# Side-chain edits at the interface of a minibinder and an AAA+ ATPase domain

The binder covered a largely nonpolar surface of an AAA+ ATPase domain-containing protein, made up of a helix, the strands beside it and neighbouring loops.

Target sequence: MASVILYGPPGSGKTTLAALVSQATGRRFEALSALSAGVKEVRAVIDEARRGLLAGEQTVLFIDEVHRFSKTQQDALLSAVENRVVLLVAATTENPSFAVVAPLLSRSLILQLRPLTPTTFGSSCSVRSRIPAGSAGAWW

Starting binder, 89 residues: SLSNSELRKELSSYMKKHGISHLQLAQFMFELWADEGDEITREQYYKIVELVFKKKDIEEMKREGDEELAKNNGKLPREVFYRIAAKYD

Co-folded model of the target and the binder:
Amino acid sequence: MASVILYGPPGSGKTTLAALVSQATGRRFEALSALSAGVKEVRAVIDEARRGLLAGEQTVLFIDEVHRFSKTQQDALLSAVENRVVLLVAATTENPSFAVVAPLLSRSLILQLRPLTPTTFGSSCSVRSRIPAGSAGAWW
Amino acid sequence: SLSNSELRKELSSYMKKHGISHLQLAQFMFELWADEGDEITREQYYKIVELVFKKKDIEEMKREGDEELAKNNGKLPREVFYRIAAKYD
């Protein structure tokens, strides 16, 4: 498996998770946003990762909002992933079946993330429990 | 960079805040280390166990993993790892 897709709403901490796990596994972490990165920026990071491989350095490339990359931009990632130049972690708020080109999707572990679950909620008084009830990140 | 103790604290906080399970986080770390391979080393398995799972479970998970490592030439296959991790999720 050559890539990971983090699928979840805004505020689910996708970049933070990718950075923590990259650090925990001893990999270099490079992050790009599809909102602001073009083909040149992607290519530059891939070239740096390829040079890092010569020194024994492995790179996680994180792409935030990957659904905003065109098919051409996603196709540019495929070669680097297939040749093991980078390990891709792609983040999206959209359904991966529509957000990610099939070759990347078929190579990916999909992790579905959630925002913090509130204990309350706009409910009536009687449903407010204990969060101990009623409070704190209970029951998760 | 963070120490292992600091990494464990940050990962634990993240799991609570965002509802990621021990299994999901363990799978992510496995896939980064296994890459195209279907397996990880004993050292990689131990680090996942120590960073991701509850302290009360760590020693049993290590013992269970060591039994499987012995059966698999010192490597832990994906399906075996996922099975153990799911048990302690």

The binder's first helix lay along the target's Ser12–Gly13 loop and the helix running to Thr25. Its second helix reached between that target helix and the strands bearing Val4, Leu6, Val89 and Leu111. All structures and binding outcomes described here came from computation, and none was measured. Each variant was built from, and compared with, the best design so far.

## The second helix and the strand surface

The first variant combined Leu25Lys and Glu31Tyr in the binder's second helix. Leu25 had grazed target Leu17 and Val21, while Glu31 lay against target Met1 and Leu109. The result was a far poorer predicted binder. The binder shifted, Lys25 found no lasting contact, and Tyr31 met target Met1, Val4 and Leu87. A charge beside nonpolar residues was a plausible cause, though this pair could not separate the two edits.

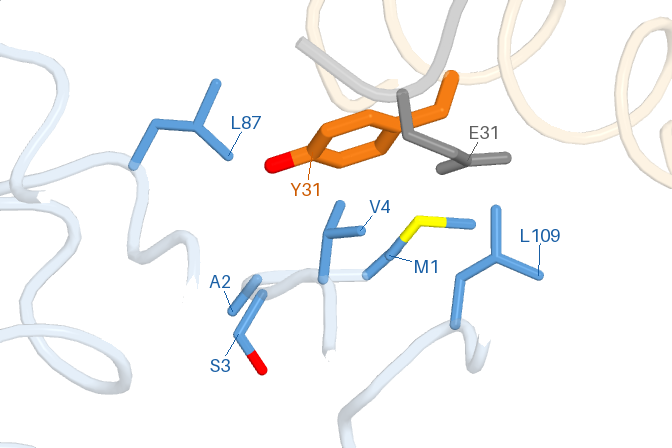
Glu31Tyr near target Met1, Val4, Leu87 and Leu109, with the old side chain in gray, the new one in orange and target residues in blue. Each close-up shows one of several predicted models, with close polar atoms joined by dashes; the description keeps to bonds found in a majority of the models.

Gln27Met replaced a second-helix residue that only brushed target Leu109 and Leu111. The variant was a comparable predicted binder and was not kept. Methionine settled against Leu109, but binder Asp35 lost its backbone hydrogen bond to target Met1, perhaps cancelling the gain.

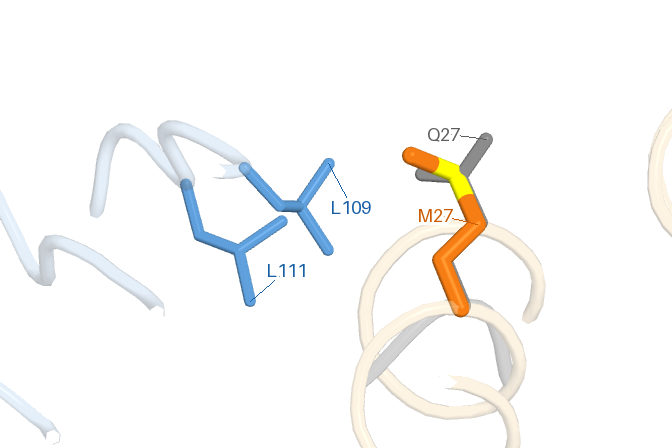
Gln27Met beside target Leu109 and Leu111.

## The first helix and the loop after the second

Leu11Ile and Tyr14Glu were made together in the first helix. Leu11 had rested on target Leu20, and Tyr14 had hydrogen-bonded to the backbone of target Ser12 and Gly13 while covering Gly13 and Leu17. This gave a poorer predicted binder. In a shifted pose, Ile11 still met Leu20, whereas Glu14 lay against target Thr16 and Leu20 without those hydrogen bonds. Their loss may have contributed, but neither edit was isolated.

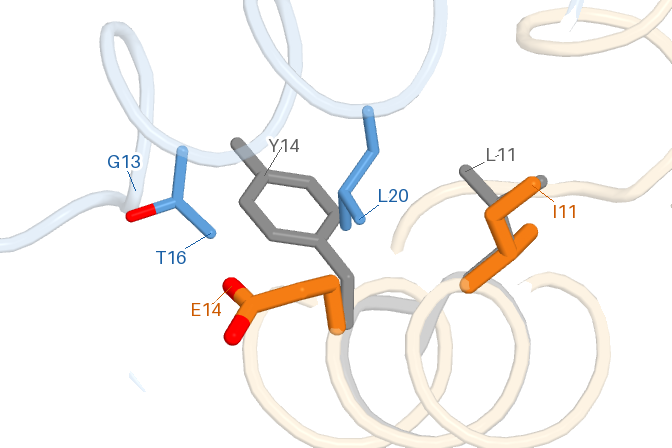
Tyr14Glu and Leu11Ile near target Gly13, Thr16 and Leu20, with the old binder overlaid on the new pose.

The next variant carried Leu7Ile and Asp35Asn. Leu7, in the first helix, had touched target Gln23 and Ala24, and Asp35, in the loop after the second, had bonded backbone to backbone with target Met1. It was neither a better nor a poorer predicted binder. Ile7 retained only Ala24, and Asn35 traded Met1 for target Leu87, suggesting that the lost contacts were minor or replaceable.

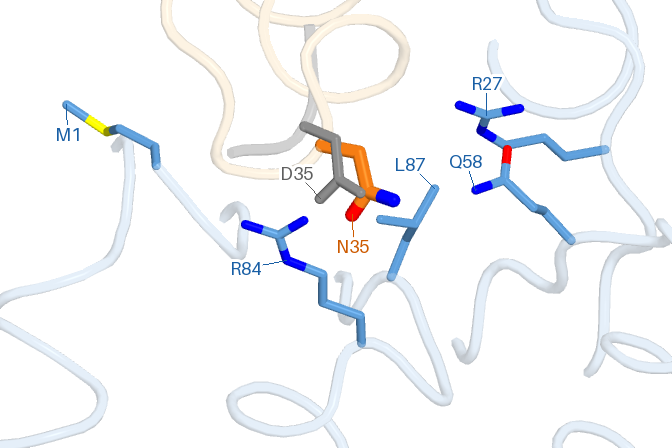
Asp35Asn among target Met1, Arg27, Gln58, Arg84 and Leu87.

Leu11His, at the contact with target Leu20, was paired with Asp35Phe, at the link to target Met1. A far poorer predicted binder resulted. His11 stayed on Leu20, Phe35 reached target Gln58, Val86 and Leu87, and binder Leu2 and Leu7 lost touch with target Gln23. A polar ring may have suited Leu20 badly, although either edit could have been responsible.

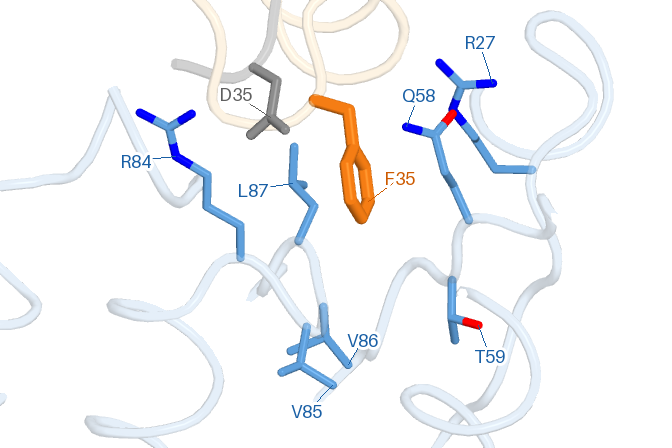
Asp35Phe near target Arg27, Gln58 and Arg84 through Leu87.

## Both sides of the target helix

Lys47Thr shortened a residue in the binder's third helix that had hydrogen-bonded to the backbone of target Ala24. The variant was a similar predicted binder. Threonine hardly reached Ala24, so that bond appeared dispensable.

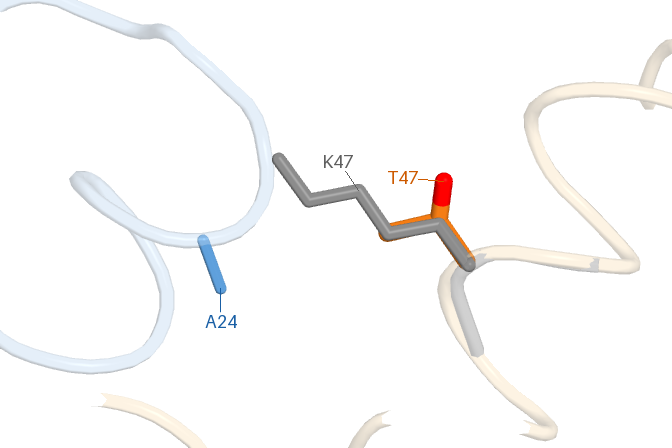
Lys47Thr beside target Ala24.

Gln27Phe put an aromatic ring where binder Gln27 had skimmed target Leu109 and Leu111. It produced a much poorer predicted binder. The ring made only slight contact with Leu109, and neighbouring binder Phe28 lost target Leu6 and Ala18. Unlike flexible methionine, the rigid ring may have disturbed the seating of the helix.

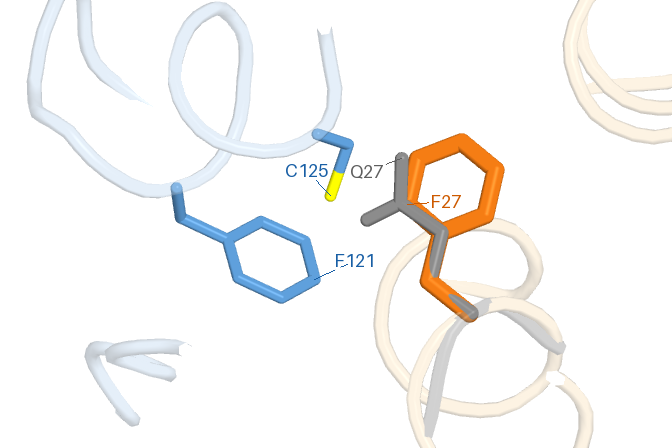
Gln27Phe with target Phe121 and Cys125, with the old binder overlaid on the new pose.

Leu25Lys was then made alone, at the binder's light contact with target Leu17 and Val21. This was a far poorer predicted binder. Lys25 only grazed Leu17, and binder His18 lost its hydrogen bond to target Ser12. The lysine alone was thus enough for a large loss, probably because a charge was costly in such nonpolar surroundings.

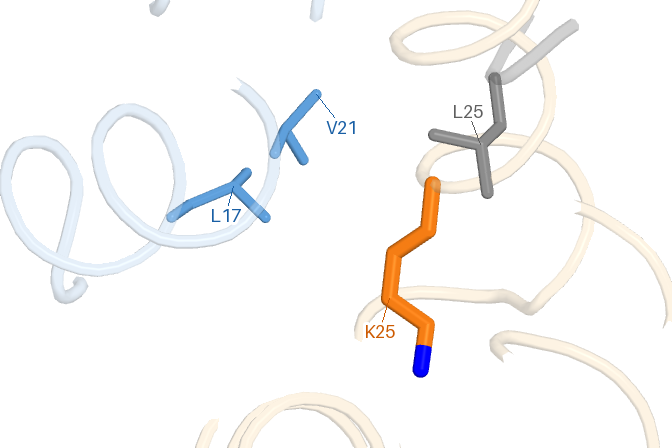
Leu25Lys beside target Leu17 and Val21.

## The target loops and the end of its helix

Tyr14Trp and Lys16Glu changed the first helix, where Tyr14 had bonded to target Ser12 and Gly13 and Lys16 had no persistent target contact. The pair made a poorer predicted binder. Trp14 kept the Gly13 bond and spread onto target Thr16 and Leu113, but lost the Ser12 bond. Glu16 stayed clear of the target. Extra ring surface may not have repaid the missing bond, though the charge reversal could also have mattered.

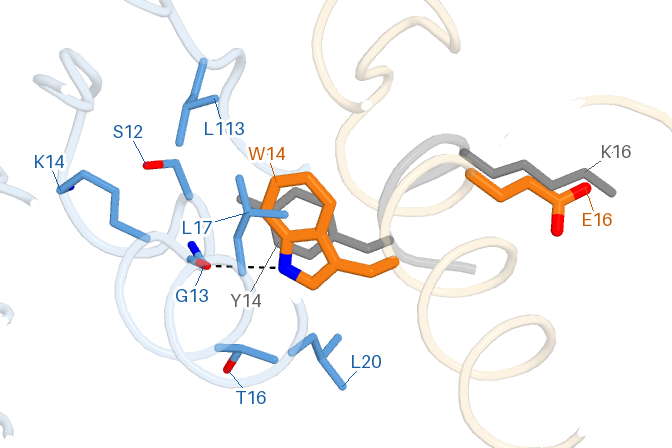
Tyr14Trp and Lys16Glu, with target Ser12, Gly13, Thr16, Leu17 and Leu113.

Asp35Phe was next combined with Arg78Phe, in the binder's fifth helix. Asp35 had bonded to target Met1, which Arg78 just brushed. The variant was about as good a predicted binder as the starting design. Phe35 lay against target Arg84, Val86 and Leu87, while Phe78 made no lasting contact and binder Glu36 lost its salt bridge to Arg84. Phe35 could therefore be tolerated, which pointed toward Leu11His as the likelier cause of the earlier loss.

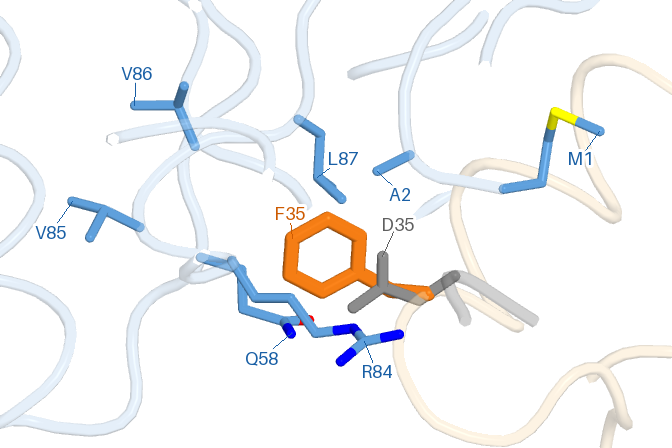
Asp35Phe near target Met1, Gln58, Arg84, Val86 and Leu87.

Trp33Phe altered the end of the second helix, where tryptophan had leaned on target Thr25 and hydrogen-bonded to its backbone. This was a better predicted binder and became the best design so far. Phe33 kept the contact without the bond. Binder Leu32 gained contact with target Arg27, and binder Asp35 exchanged its Met1 bond for a salt bridge to Arg27. The smaller ring may have let these neighbours settle more favorably.

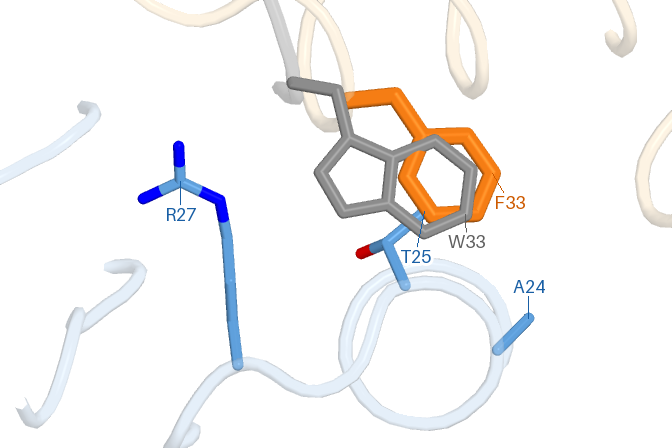
Trp33Phe beside target Ala24, Thr25 and Arg27.

Tyr14Phe, made with Phe33 in place, removed the hydroxyl from the binder residue bonded to target Ser12 and Gly13. The outcome was a poorer predicted binder. The ring touched target Gly13, Thr16 and Leu17, but both hydrogen bonds were gone, implying that this loop's backbone favored a polar partner.

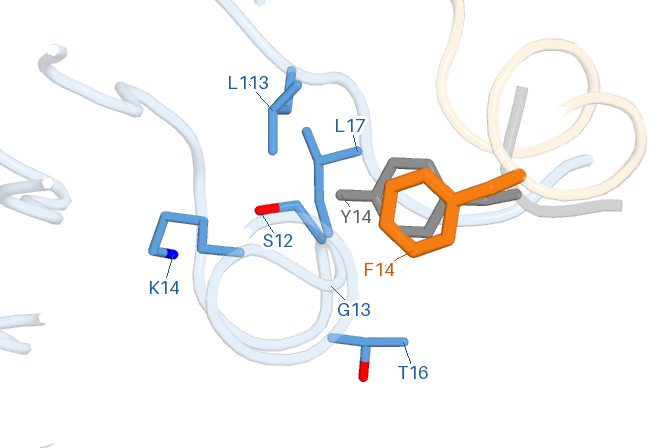
Tyr14Phe near target Ser12, Gly13, Thr16 and Leu17.

## The nonpolar face between helix and strands

Leu25Met replaced the binder leucine that lightly touched target Leu17 and Val21. It gave a poorer predicted binder. Met25 made firmer contact with Leu17, but binder Met29 lost target Thr25. Nonpolar character alone was apparently insufficient, and leucine's branched shape may have helped position the helix.

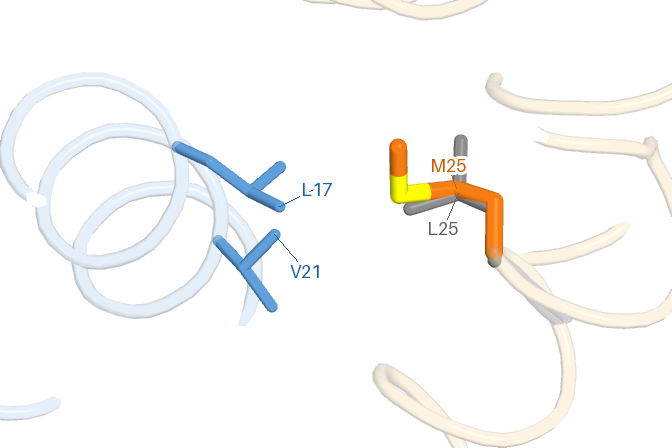
Leu25Met beside target Leu17 and Val21.

Glu31Thr changed a second-helix residue that by now only skimmed target Leu87 and Leu109. The variant was a better predicted binder, and the edit was carried forward with Phe33. Thr31 sat against target Val4. A short, uncharged side chain with a methyl group probably suited this nonpolar strand surface better than a carboxylate did.

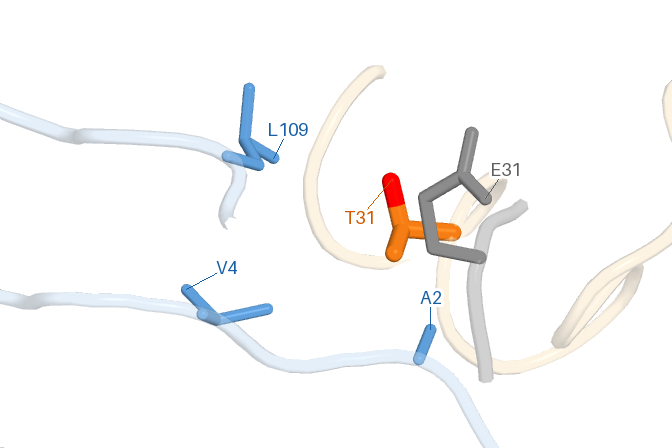
Glu31Thr near target Ala2, Val4 and Leu109.

Gln27Met was repeated on this background, where binder Gln27 still brushed target Leu109 and Leu111. It yielded an essentially equivalent predicted binder. Met27 touched target Leu109 and Trp140, while binder Leu32 lost target Arg27 and Leu87, so gains and losses may have balanced.

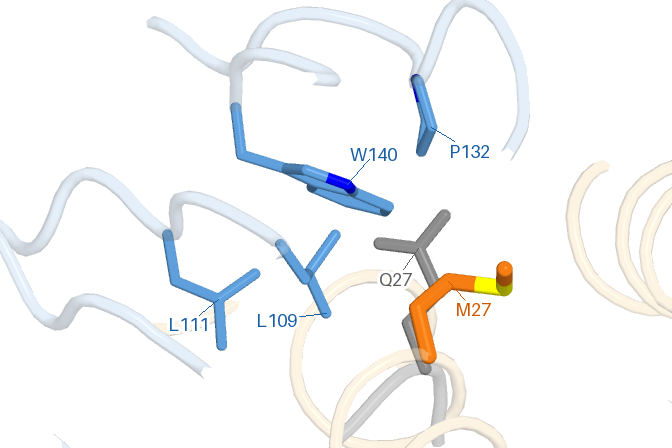
Gln27Met among target Leu109, Leu111, Pro132 and Trp140.

Leu32Tyr was combined with Lys54Arg. Binder Leu32 had nestled among target Val21, Thr25, Arg27, Val60 and Leu87, whereas Lys54, in a loop, had no regular target contact. Together they made a poorer predicted binder. Tyr32 added hydrogen bonds to target Ala18 and Ser22, Arg54 remained out of contact, and binder Met29 moved from target Thr25 to Val21. The added contacts did not explain the result. Crowding by the ring was possible, but the edits were not separated.

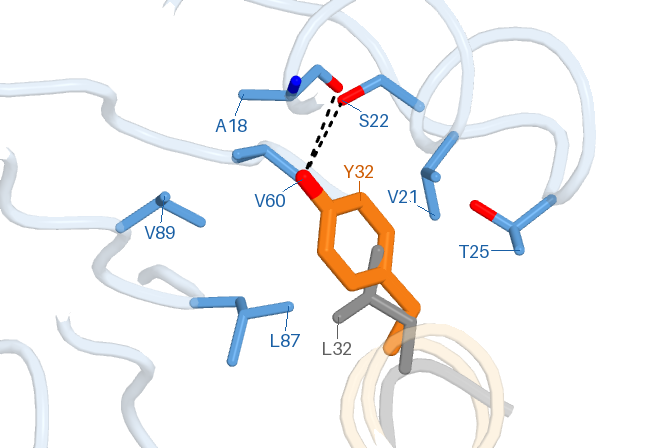
Leu32Tyr among target Ala18, Val21, Ser22, Thr25, Val60, Leu87 and Val89.

Phe28Met and Lys47Arg were introduced together. Phe28, in the second helix, had filled the space among target Val4, Leu6, Leu17, Ala18, Val21, Val89 and Leu111, and Lys47 had bonded to the backbone of target Ala24. This variant was a better predicted binder and became the best design so far. Met28 retained all those partners except Ala18, and Arg47 kept the bond. Binder Thr31 gained target Ala2, while binder Leu32 gained Val89 and lost its packing against Thr25, Arg27 and Leu87. Flexible methionine may have let the helix seat better, but neither edit could be credited alone.

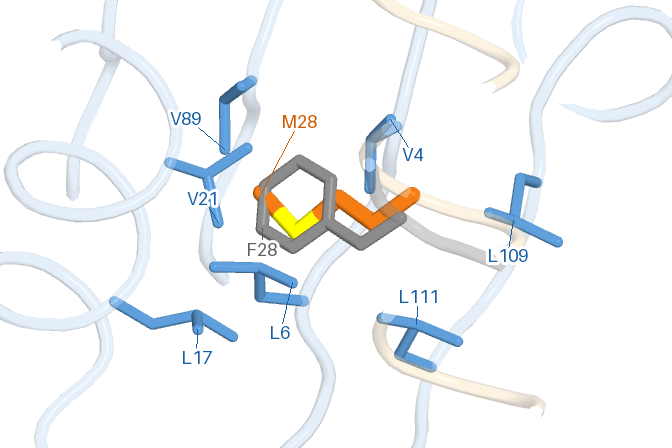
Phe28Met among target Val4, Leu6, Leu17, Val21, Val89, Leu109 and Leu111.

## The Ser12–Gly13 loop

Tyr14Arg replaced the binder tyrosine that bonded to target Ser12 and Gly13 and touched Leu17. The variant was a comparable predicted binder and was not kept. Arg14 lay along target Thr16 and Leu20 without those bonds, but binder His18 gained a hydrogen bond to the Gly13 backbone and contact with target Leu113. The histidine may have compensated for the missing tyrosine.

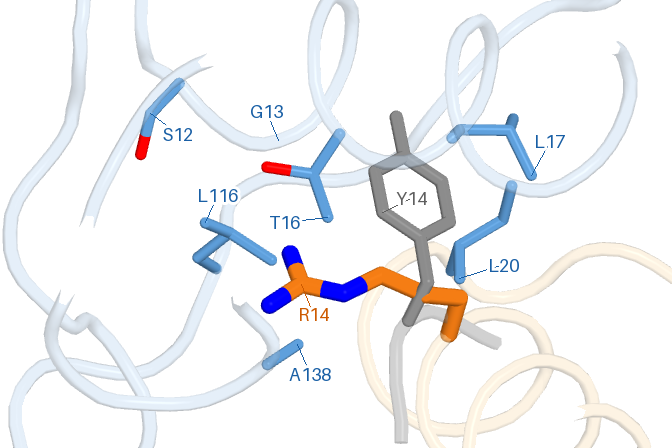
Tyr14Arg near target Ser12, Gly13, Thr16, Leu17 and Leu20.

## The interface as a whole

The best design overall carried Phe28Met, Glu31Thr, Trp33Phe and Lys47Arg. It was a far better predicted binder than the starting design, and its interface was modelled with confidence.

Final binder: SLSNSELRKELSSYMKKHGISHLQLAQMMFTLFADEGDEITREQYYRIVELVFKKKDIEEMKREGDEELAKNNGKLPREVFYRIAAKYD

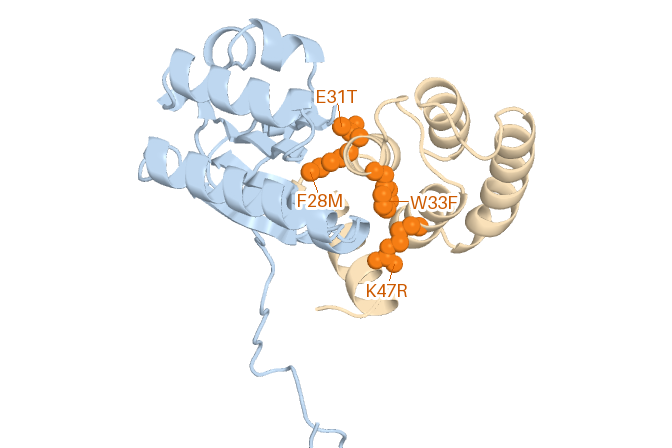
The final complex, with the target in pale blue, the binder in pale orange and side chains that differ from the start as orange spheres.

The predictions favored a nonpolar core of moderately sized side chains on the binder's second helix. Met28, tested only alongside Arg47, filled the space around target Val4, Leu6, Leu17, Val21, Val89 and Leu111. It was flanked by a small, uncharged Thr31 on target Ala2 and Val4, Leu32 on Val21 and Val89, and Phe33 on Thr25. Binder Leu25 was preferred over both replacements despite its slight contact.

On the first helix, the predictions favored a nonpolar Leu11 against target Leu20, and hydrogen bonds from Tyr14 and His18 to the target's Ser12–Gly13 backbone. Binder positions 7, 35 and 47 appeared more permissive, and position 27 accepted glutamine or methionine. The clearest things to avoid were lysine at binder position 25, phenylalanine at 27, and losing the bonds from position 14 without compensation. Histidine at 11 and tyrosine at 32 were also suspect, although each was tested only with another edit.